The nanobody described here covers a patch of a cytochrome C biogenesis protein from the FCB group of bacteria. The patch combines strands rich in aromatic and aliphatic residues, a largely polar stretch of helix and the neighbouring loops.

The target sequence is: MVFGAISFMQNNIAYVSAKAAEQTTRTVQVKGSWVKDMKTFYDPNTNTFHFYMMDDQKTILPVVLAGAKPNNFEIANDVVAKGRYEDGAFQASEVLTKCPSKYQSKTGPQASTQQASSSYN

The starting nanobody is: EVQLVESGGGVVQPGGSLRLSCAASGFEFDYGLSAWYRQAAGIERELIASIAPAGGTKYVDSVKGRFTISRDNSENTMYLQMNSLRAEDTGLYYCARAEPFTTRYAYWGQGTLVTVSS

Predicted complex (target, then binder):
Amino acid sequence: MVFGAISFMQNNIAYVSAKAAEQTTRTVQVKGSWVKDMKTFYDPNTNTFHFYMMDDQKTILPVVLAGAKPNNFEIANDVVAKGRYEDGAFQASEVLTKCPSKYQSKTGPQASTQQASSSYN
Amino acid sequence: EVQLVESGGGVVQPGGSLRLSCAASGFEFDYGLSAWYRQAAGIERELIASIAPAGGTKYVDSVKGRFTISRDNSENTMYLQMNSLRAEDTGLYYCARAEPFTTRYAYWGQGTLVTVSS
């Protein structure tokens, strides 16, 4: 479709393992889970949120996210970090979270379901 | 307390091999960036090889193909295998550990001397 041509250059960021992410300078995506028993913190001086994630090969990746802790971070099943490895950590511009479906309510408004973001288009 | 202790330095002829070890305590190698540096006389320390939390490695061009950084997490030890050694590789070799999430190397061993001479 025609309008896809402009956003086209942004869209197909490869999913890679944590190890592959450490070995490239390109923007990539890493899928995994947050490592709950390792520390996280927010640095107000740089406006960054720091955490560790584990990819599907059980490999730990330190992540620095621009901005604050993502919504629903602590209850998410999966996270996807988009960015590149530099300066000792995976520098993420974006982290997407996917929450368990059991947090959806049948009887009232419920915002526990993380909707996949298309804002990066 | 973070401690790093290098060993394995010595005198070797050009073309020879040497394996350095860095025994660590107070941290885990897969939680941050670790590296080998070397310092020749009259020169600032230079980064020569690094190993990242997921095991990704990087080398400077002058050692690429000759040196291999590795680690054994069960022994909490990092290694530098040095092959095809040259006189220019002579120097004091340090292992180092960065603050987590950074490339700021804040923790250092005492160094182990490598001399390549005929």
């Amino acid at each position: 479709m025609v309008f896809g041509a402009i956003s086209f250059m942004q869209n197909n960021i490869a999913y890679v393992s944590a190890k592959a992410a450490e070995q490239t300078t390109r923007t990539v995506q890493v899928k995994g889970s947050w490592v709950k028993d390792m520390k996280t913190f927010y640095d107000p001086n740089t406006n960054t949120f720091h955490f560790y994630m584990m990819d599907d090969q059980k490999t730990i990746l330190p992540v620095v996210l621009a901005g604050a802790k993502p919504n629903n971070f602590e209850i998410a099943n999966d996270v996807v970090a988009k960015g590149r490895y530099e300066d000792g950590a995976f520098q993420a511009s974006e982290v997407l979270t996917k929450c368990p479906s059991k947090y959806q309510s049948k009887t009232g408004p419920q915002a526990s379901t993380q909707q996949a973001s298309s804002s990066y288009n | 307390e973070v401690q790093l202790v290098e060993s394995g330095g010595g005198v070797v002829q050009p073309g020879g091999s040497l394996r350095l070890s860095c025994a660590a305590s107070g941290f885990e190698f897969d939680y941050g960036l670790s590296a080998w540096y070397r310092q020749a006389a009259g020169i600032e320390r230079e980064l020569i090889a690094s190993i990242a939390p997921a095991g990704g490695t990087k080398y400077v061009d002058s050692v690429k193909g000759r040196f291999t950084i590795s680690r054994d997490n069960s022994e909490n030890t990092m290694y530098l295998q040095m092959n095809s050694l040259r006189a220019e590789d002579t120097g004091l070799y340090y292992c180092a550990r960065a603050e987590p999430f950074t490339t700021r190397y804040a923790y250092w061993g005492q160094g182990t001397l490598v001399t390549v001479s005929s």

All structures and effects on binding below are inferred by computation, not observed in experiments. Residues are numbered sequentially along each chain, without an antibody scheme. Each design is made from, and compared with, the best so far, called the reference.

What does G56→S/F101→Y do to the starting nanobody? G56, in CDR2, hydrogen bonds through its backbone to target E22, while F101, in CDR3, sits in a pocket of target F41, H50, F51, Y52, P62, V63, V64 and A89. The pair is predicted to be beneficial and becomes the reference. S56 adds packing and a side-chain hydrogen bond to E22, and Y101 keeps the pocket contacts while bonding to the F51 backbone. Either could explain the gain, which comes although binder A54 loses touch with target T59.

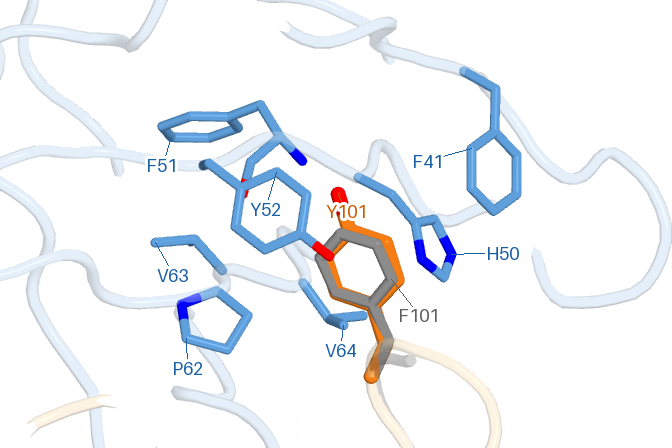
F101→Y is shown among target F41, H50, F51 and Y52, with the old side chain gray, the new one orange and target residues blue. Only one of the repeated predictions is pictured each time, with dashes for its possible hydrogen bonds; the discussion ignores those that don't recur across predictions.

How does A52→T/Y101→F fare, given that binder A52 rests against target E22 and Y101 fills the pocket? It is predicted to be strongly deleterious, and no reliable binding arrangement emerges. Since phenylalanine fits the pocket in the starting design, suspicion falls on the branched threonine, which may crowd the target helix.

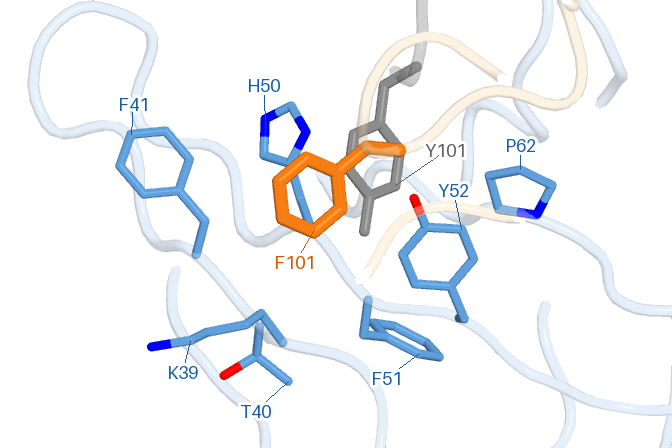
Y101→F is shown with target F41, H50, F51 and Y52.

What happens with P53→W, at a CDR2 proline that lies against target P62? The prediction is strongly deleterious, with no dependable model of the complex. Tryptophan may be too large here, and the loop may need proline's rigidity.

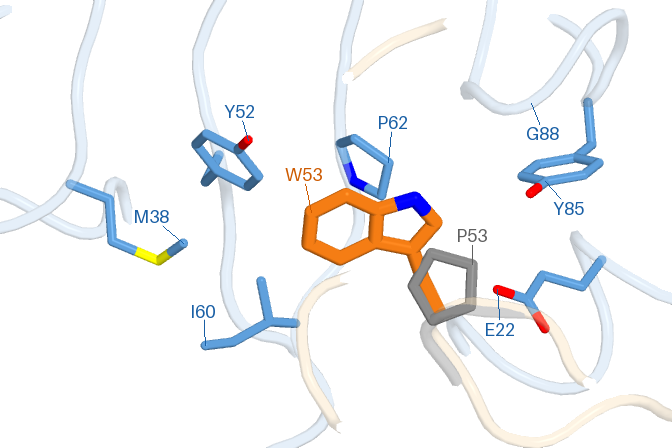
P53→W appears beside target M38, Y52, I60 and P62.

And D30→L, where the CDR1 aspartate only grazes target I60? This mutation is predicted to be strongly beneficial and joins the reference. L30 now packs against I60, probably because a hydrophobic side chain suits isoleucine better than a charged group that prefers water.

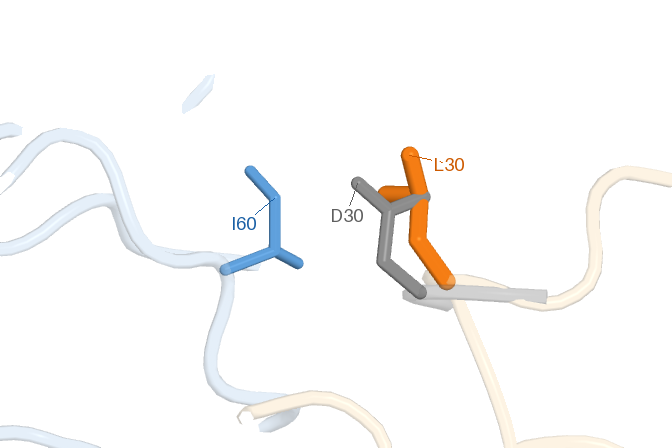
D30→L is drawn next to target I60.

What comes of Y31→W/Y101→L? Y101 occupies the pocket, while Y31, in CDR1, lies against target M38, Y52 and I60 and makes a backbone hydrogen bond to that Y52. The combination is predicted to be highly deleterious, and the nanobody cannot be placed with confidence. Tryptophan may overfill one site, leucine may underfill the other, or both.

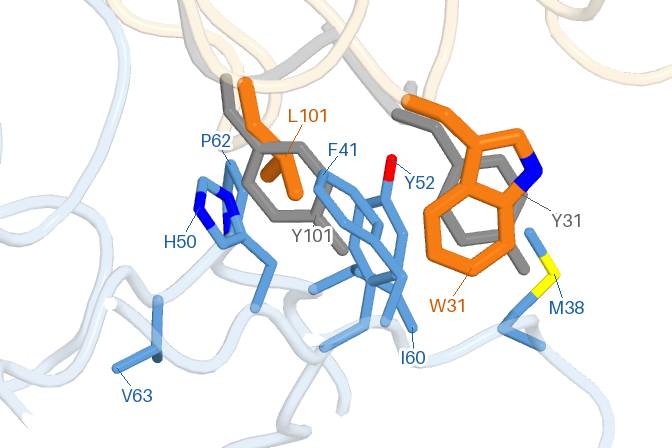
Y31→W/Y101→L is shown with target M38, F41, Y52 and I60.

How about Y31→H/A52→I, which changes the tyrosine on target M38, Y52 and I60 and the alanine against target E22? A large deleterious effect is predicted, without a trustworthy structure. Histidine offers a smaller, more polar ring and isoleucine needs more room than alanine, so either could be responsible.

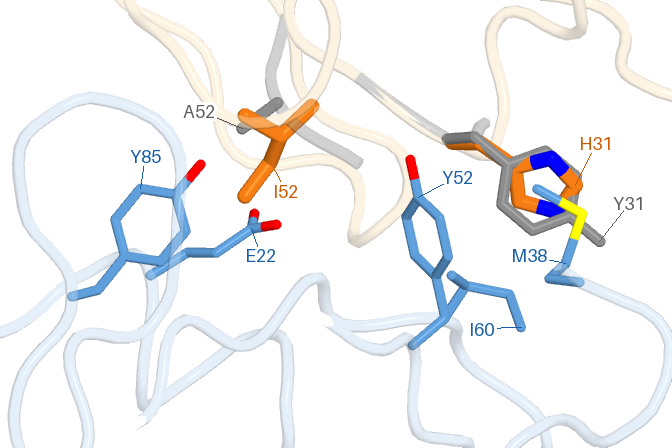
Y31→H/A52→I is laid onto the reference pose near target E22, M38, Y52 and I60.

Where does Y31→G/Y101→E lead, replacing both the tyrosine beside target M38 and the one in the pocket? It too is predicted to be strongly deleterious, leaving the binding geometry uncertain. Glycine has no side chain to pack, and glutamate would bring a charge into largely nonpolar surroundings, both plausible costs.

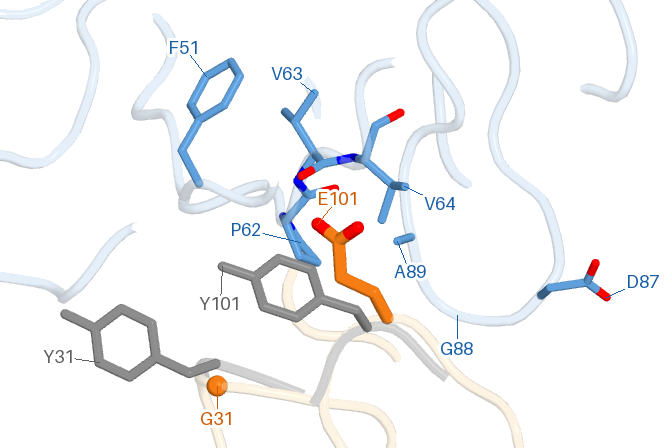
Y31→G/Y101→E is overlaid on the reference pose with target F51, P62, V63 and V64.

What of A52→N/Y101→V, at the binder's contacts with target E22 and the pocket? The predicted effect is severely deleterious, and no convincing complex forms. Valine probably cannot reach as far as an aromatic ring, while asparagine may be too bulky for the alanine's place.

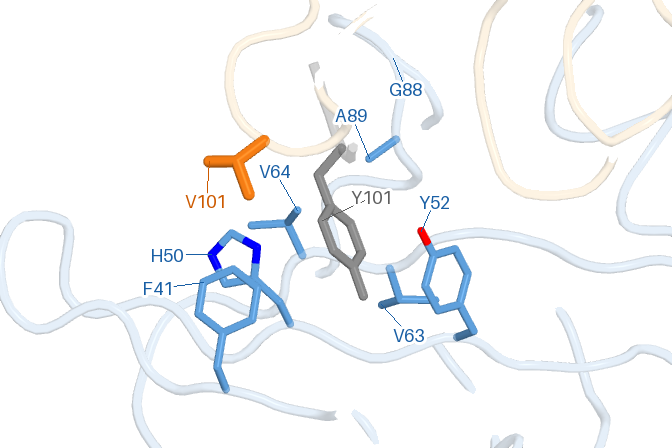
Y101→V is placed on the reference pose among target F41, H50, Y52 and V64.

How does the interface respond to A54→T/S56→N? Binder A54 touches target A18, K19 and E22, with a backbone hydrogen bond to E22. S56 touches E22 and hydrogen bonds to it and to the K19 backbone. The pair is predicted to be beneficial and is carried forward. T54 packs against A18, K19 and target T59 and bonds to E22 through its side chain. N56 still bonds to K19 and E22 and also reaches target Q23, while binder A52 loses its E22 contact. These slightly larger polar groups may fit the helix better, though their contributions are not separated.

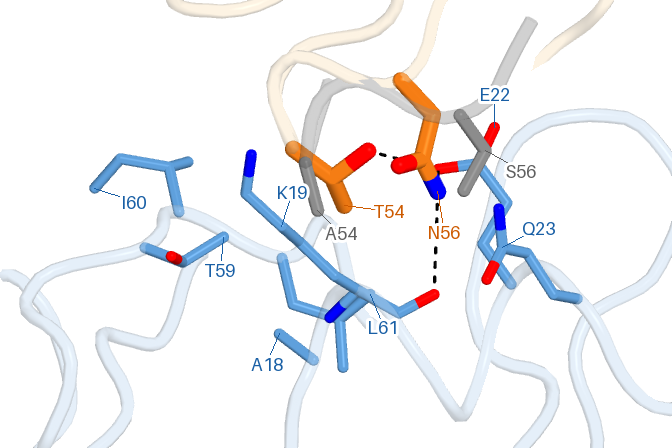
A54→T/S56→N is shown with target A18, K19, E22, Q23 and T59.

What follows from N56→S/Y101→R, with N56 lying along target K19, E22 and Q23 and Y101 in the pocket? The change is predicted to be highly deleterious, and the nanobody finds no reliable position. Serine has served in earlier references, so burying arginine's charge is the likelier problem.

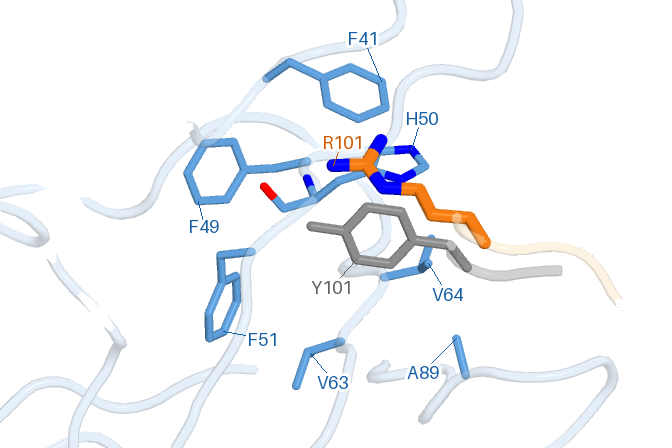
Y101→R is superimposed on the reference pose among target F41, H50, F51 and V64.

How does Y31→L/G55→R compare, when Y31 covers target M38, Y52 and I60 and G55 only brushes target K19? It is predicted to be strongly deleterious. L31 keeps the M38 and Y52 contacts but loses I60. R55 hardly engages K19, although binder N56 gains packing there and a hydrogen bond to target Q23. The missing ring may be the cost, as may a positive charge near lysine or the loss of glycine's flexibility.

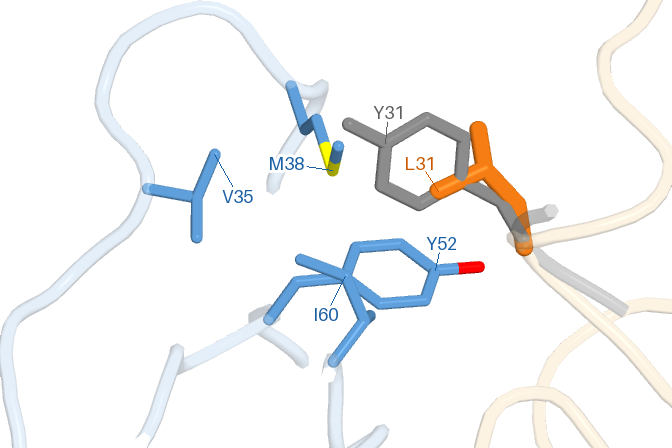
Y31→L appears with target V35, M38, Y52 and I60.

What about T54→A/T102→S? T54 contacts target A18, K19, E22 and T59, whereas T102, in CDR3, just skims target D87 and G88. The prediction is again strongly deleterious. A54 loses T59 and trades the side-chain bond to E22 for packing and a backbone bond. S102 remains peripheral, and binder N56 gains a bond to target Q23. Losing T54 seems the likelier cause, but these modest shifts do not fully explain so large an effect.

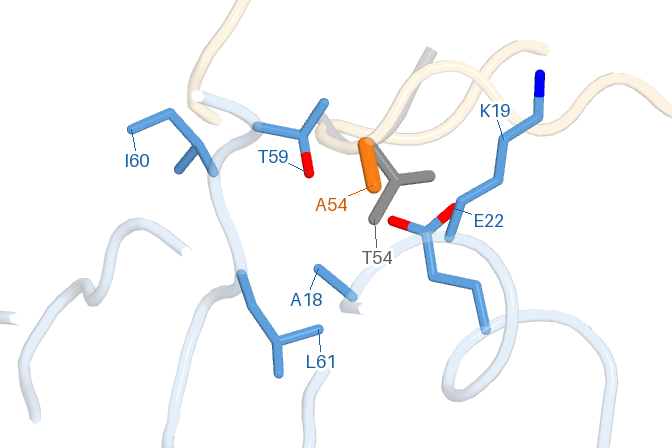
T54→A is drawn with target A18, K19, E22 and T59.

What does Y31→R do by itself, where tyrosine meets target M38, Y52 and I60? It is predicted to be severely deleterious, with no credible bound structure. This single mutation shows that the position matters in the predictions, presumably because a flexible, charged chain is a poor substitute for a ring on a hydrophobic surface.

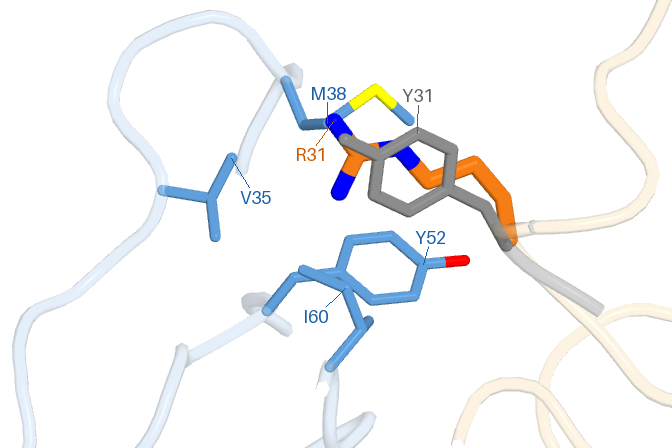
Y31→R is laid onto the reference pose beside target V35, M38, Y52 and I60.

And Y31→L/T103→R, which alters that same tyrosine and the CDR3 threonine resting on target D87? A strongly deleterious result is predicted. R103 keeps the D87 contact and adds a backbone-to-backbone hydrogen bond, while L31 again loses target I60. That shared loss points toward leucine in both designs containing it, though it is never tested alone.

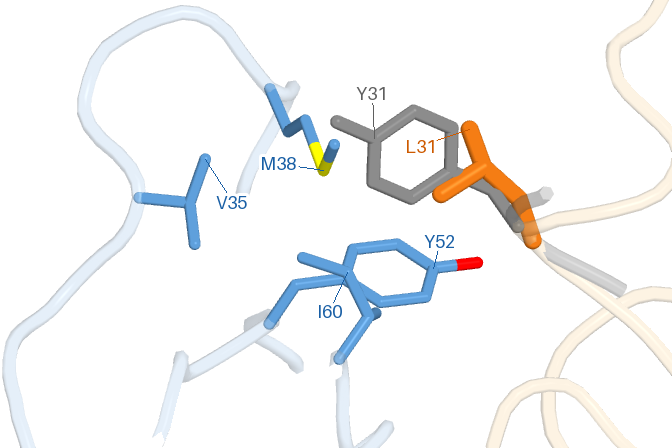
Y31→L is shown against target V35, M38, Y52 and I60.

What is the effect of P53→Q, now that the proline touches both target I60 and P62? The mutation is predicted to be highly deleterious, and the complex cannot be modelled with confidence. With glutamine and tryptophan faring alike, proline's compact shape or its restraint on the backbone probably matters.

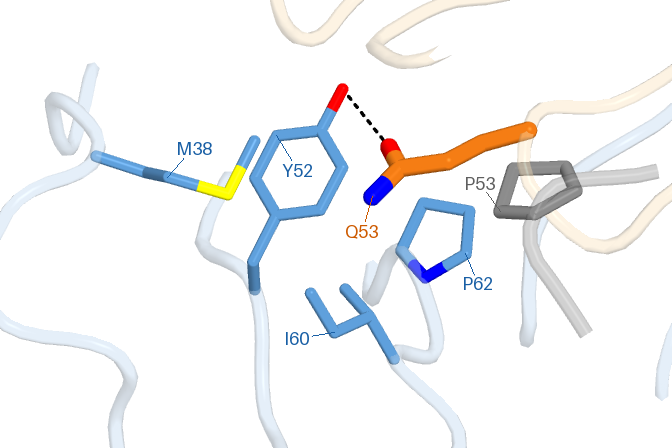
P53→Q appears among target M38, Y52, I60 and P62.

How does N56→S/Y101→F turn out, given that N56 contacts target K19, E22 and Q23 and Y101 bonds to the target F51 backbone? It is predicted to be neutral, so the reference stays. S56 retains only a hydrogen bond to E22, binder T54 loses K19, and F101 fills the pocket without the F51 bond. The ring therefore seems more important than its hydroxyl. This also implicates A52→T and Y101→R in the earlier designs that pair them with one of these mutations.

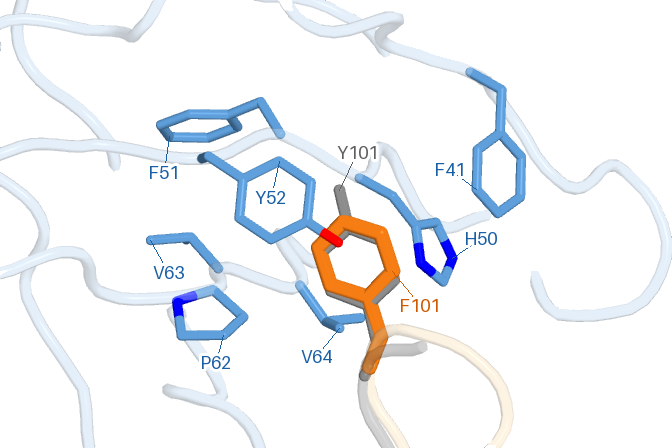
Y101→F is drawn among target F41, H50, F51, Y52 and V64.

The best design overall carries D30→L/A54→T/G56→N/F101→Y. Together these mutations are predicted to be strongly beneficial relative to the start, and the interface is modelled with confidence.

Its sequence is: EVQLVESGGGVVQPGGSLRLSCAASGFEFLYGLSAWYRQAAGIERELIASIAPTGNTKYVDSVKGRFTISRDNSENTMYLQMNSLRAEDTGLYYCARAEPYTTRYAYWGQGTLVTVSS

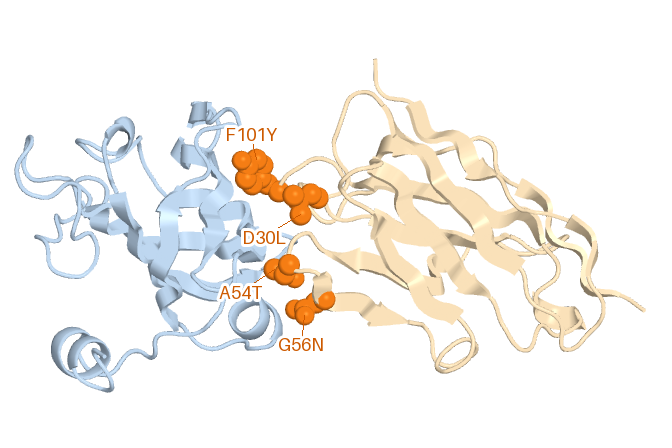
The whole final complex is shown with the target pale blue, the binder pale orange and the side chains that differ from the start as orange spheres.

For this target, the predictions favor a binder with an aromatic ring at position 101, either tyrosine or phenylalanine, in the pocket around target F41, Y52 and V64. They also favor covering the hydrophobic surface of target M38, Y52, I60 and P62 with binder L30, Y31 and P53, where L30 is the only gain traced to a single mutation. Facing the helix around target E22, they prefer small hydrogen-bonding side chains: threonine at binder position 54 and asparagine or serine at 56. Binder T103 adds a contact with target D87.

The predictions argue against replacing binder Y31 or P53, and against a charged or aliphatic residue at 101 or anything larger than alanine at 52. The evidence for these last two positions comes from paired mutations and is correspondingly less certain.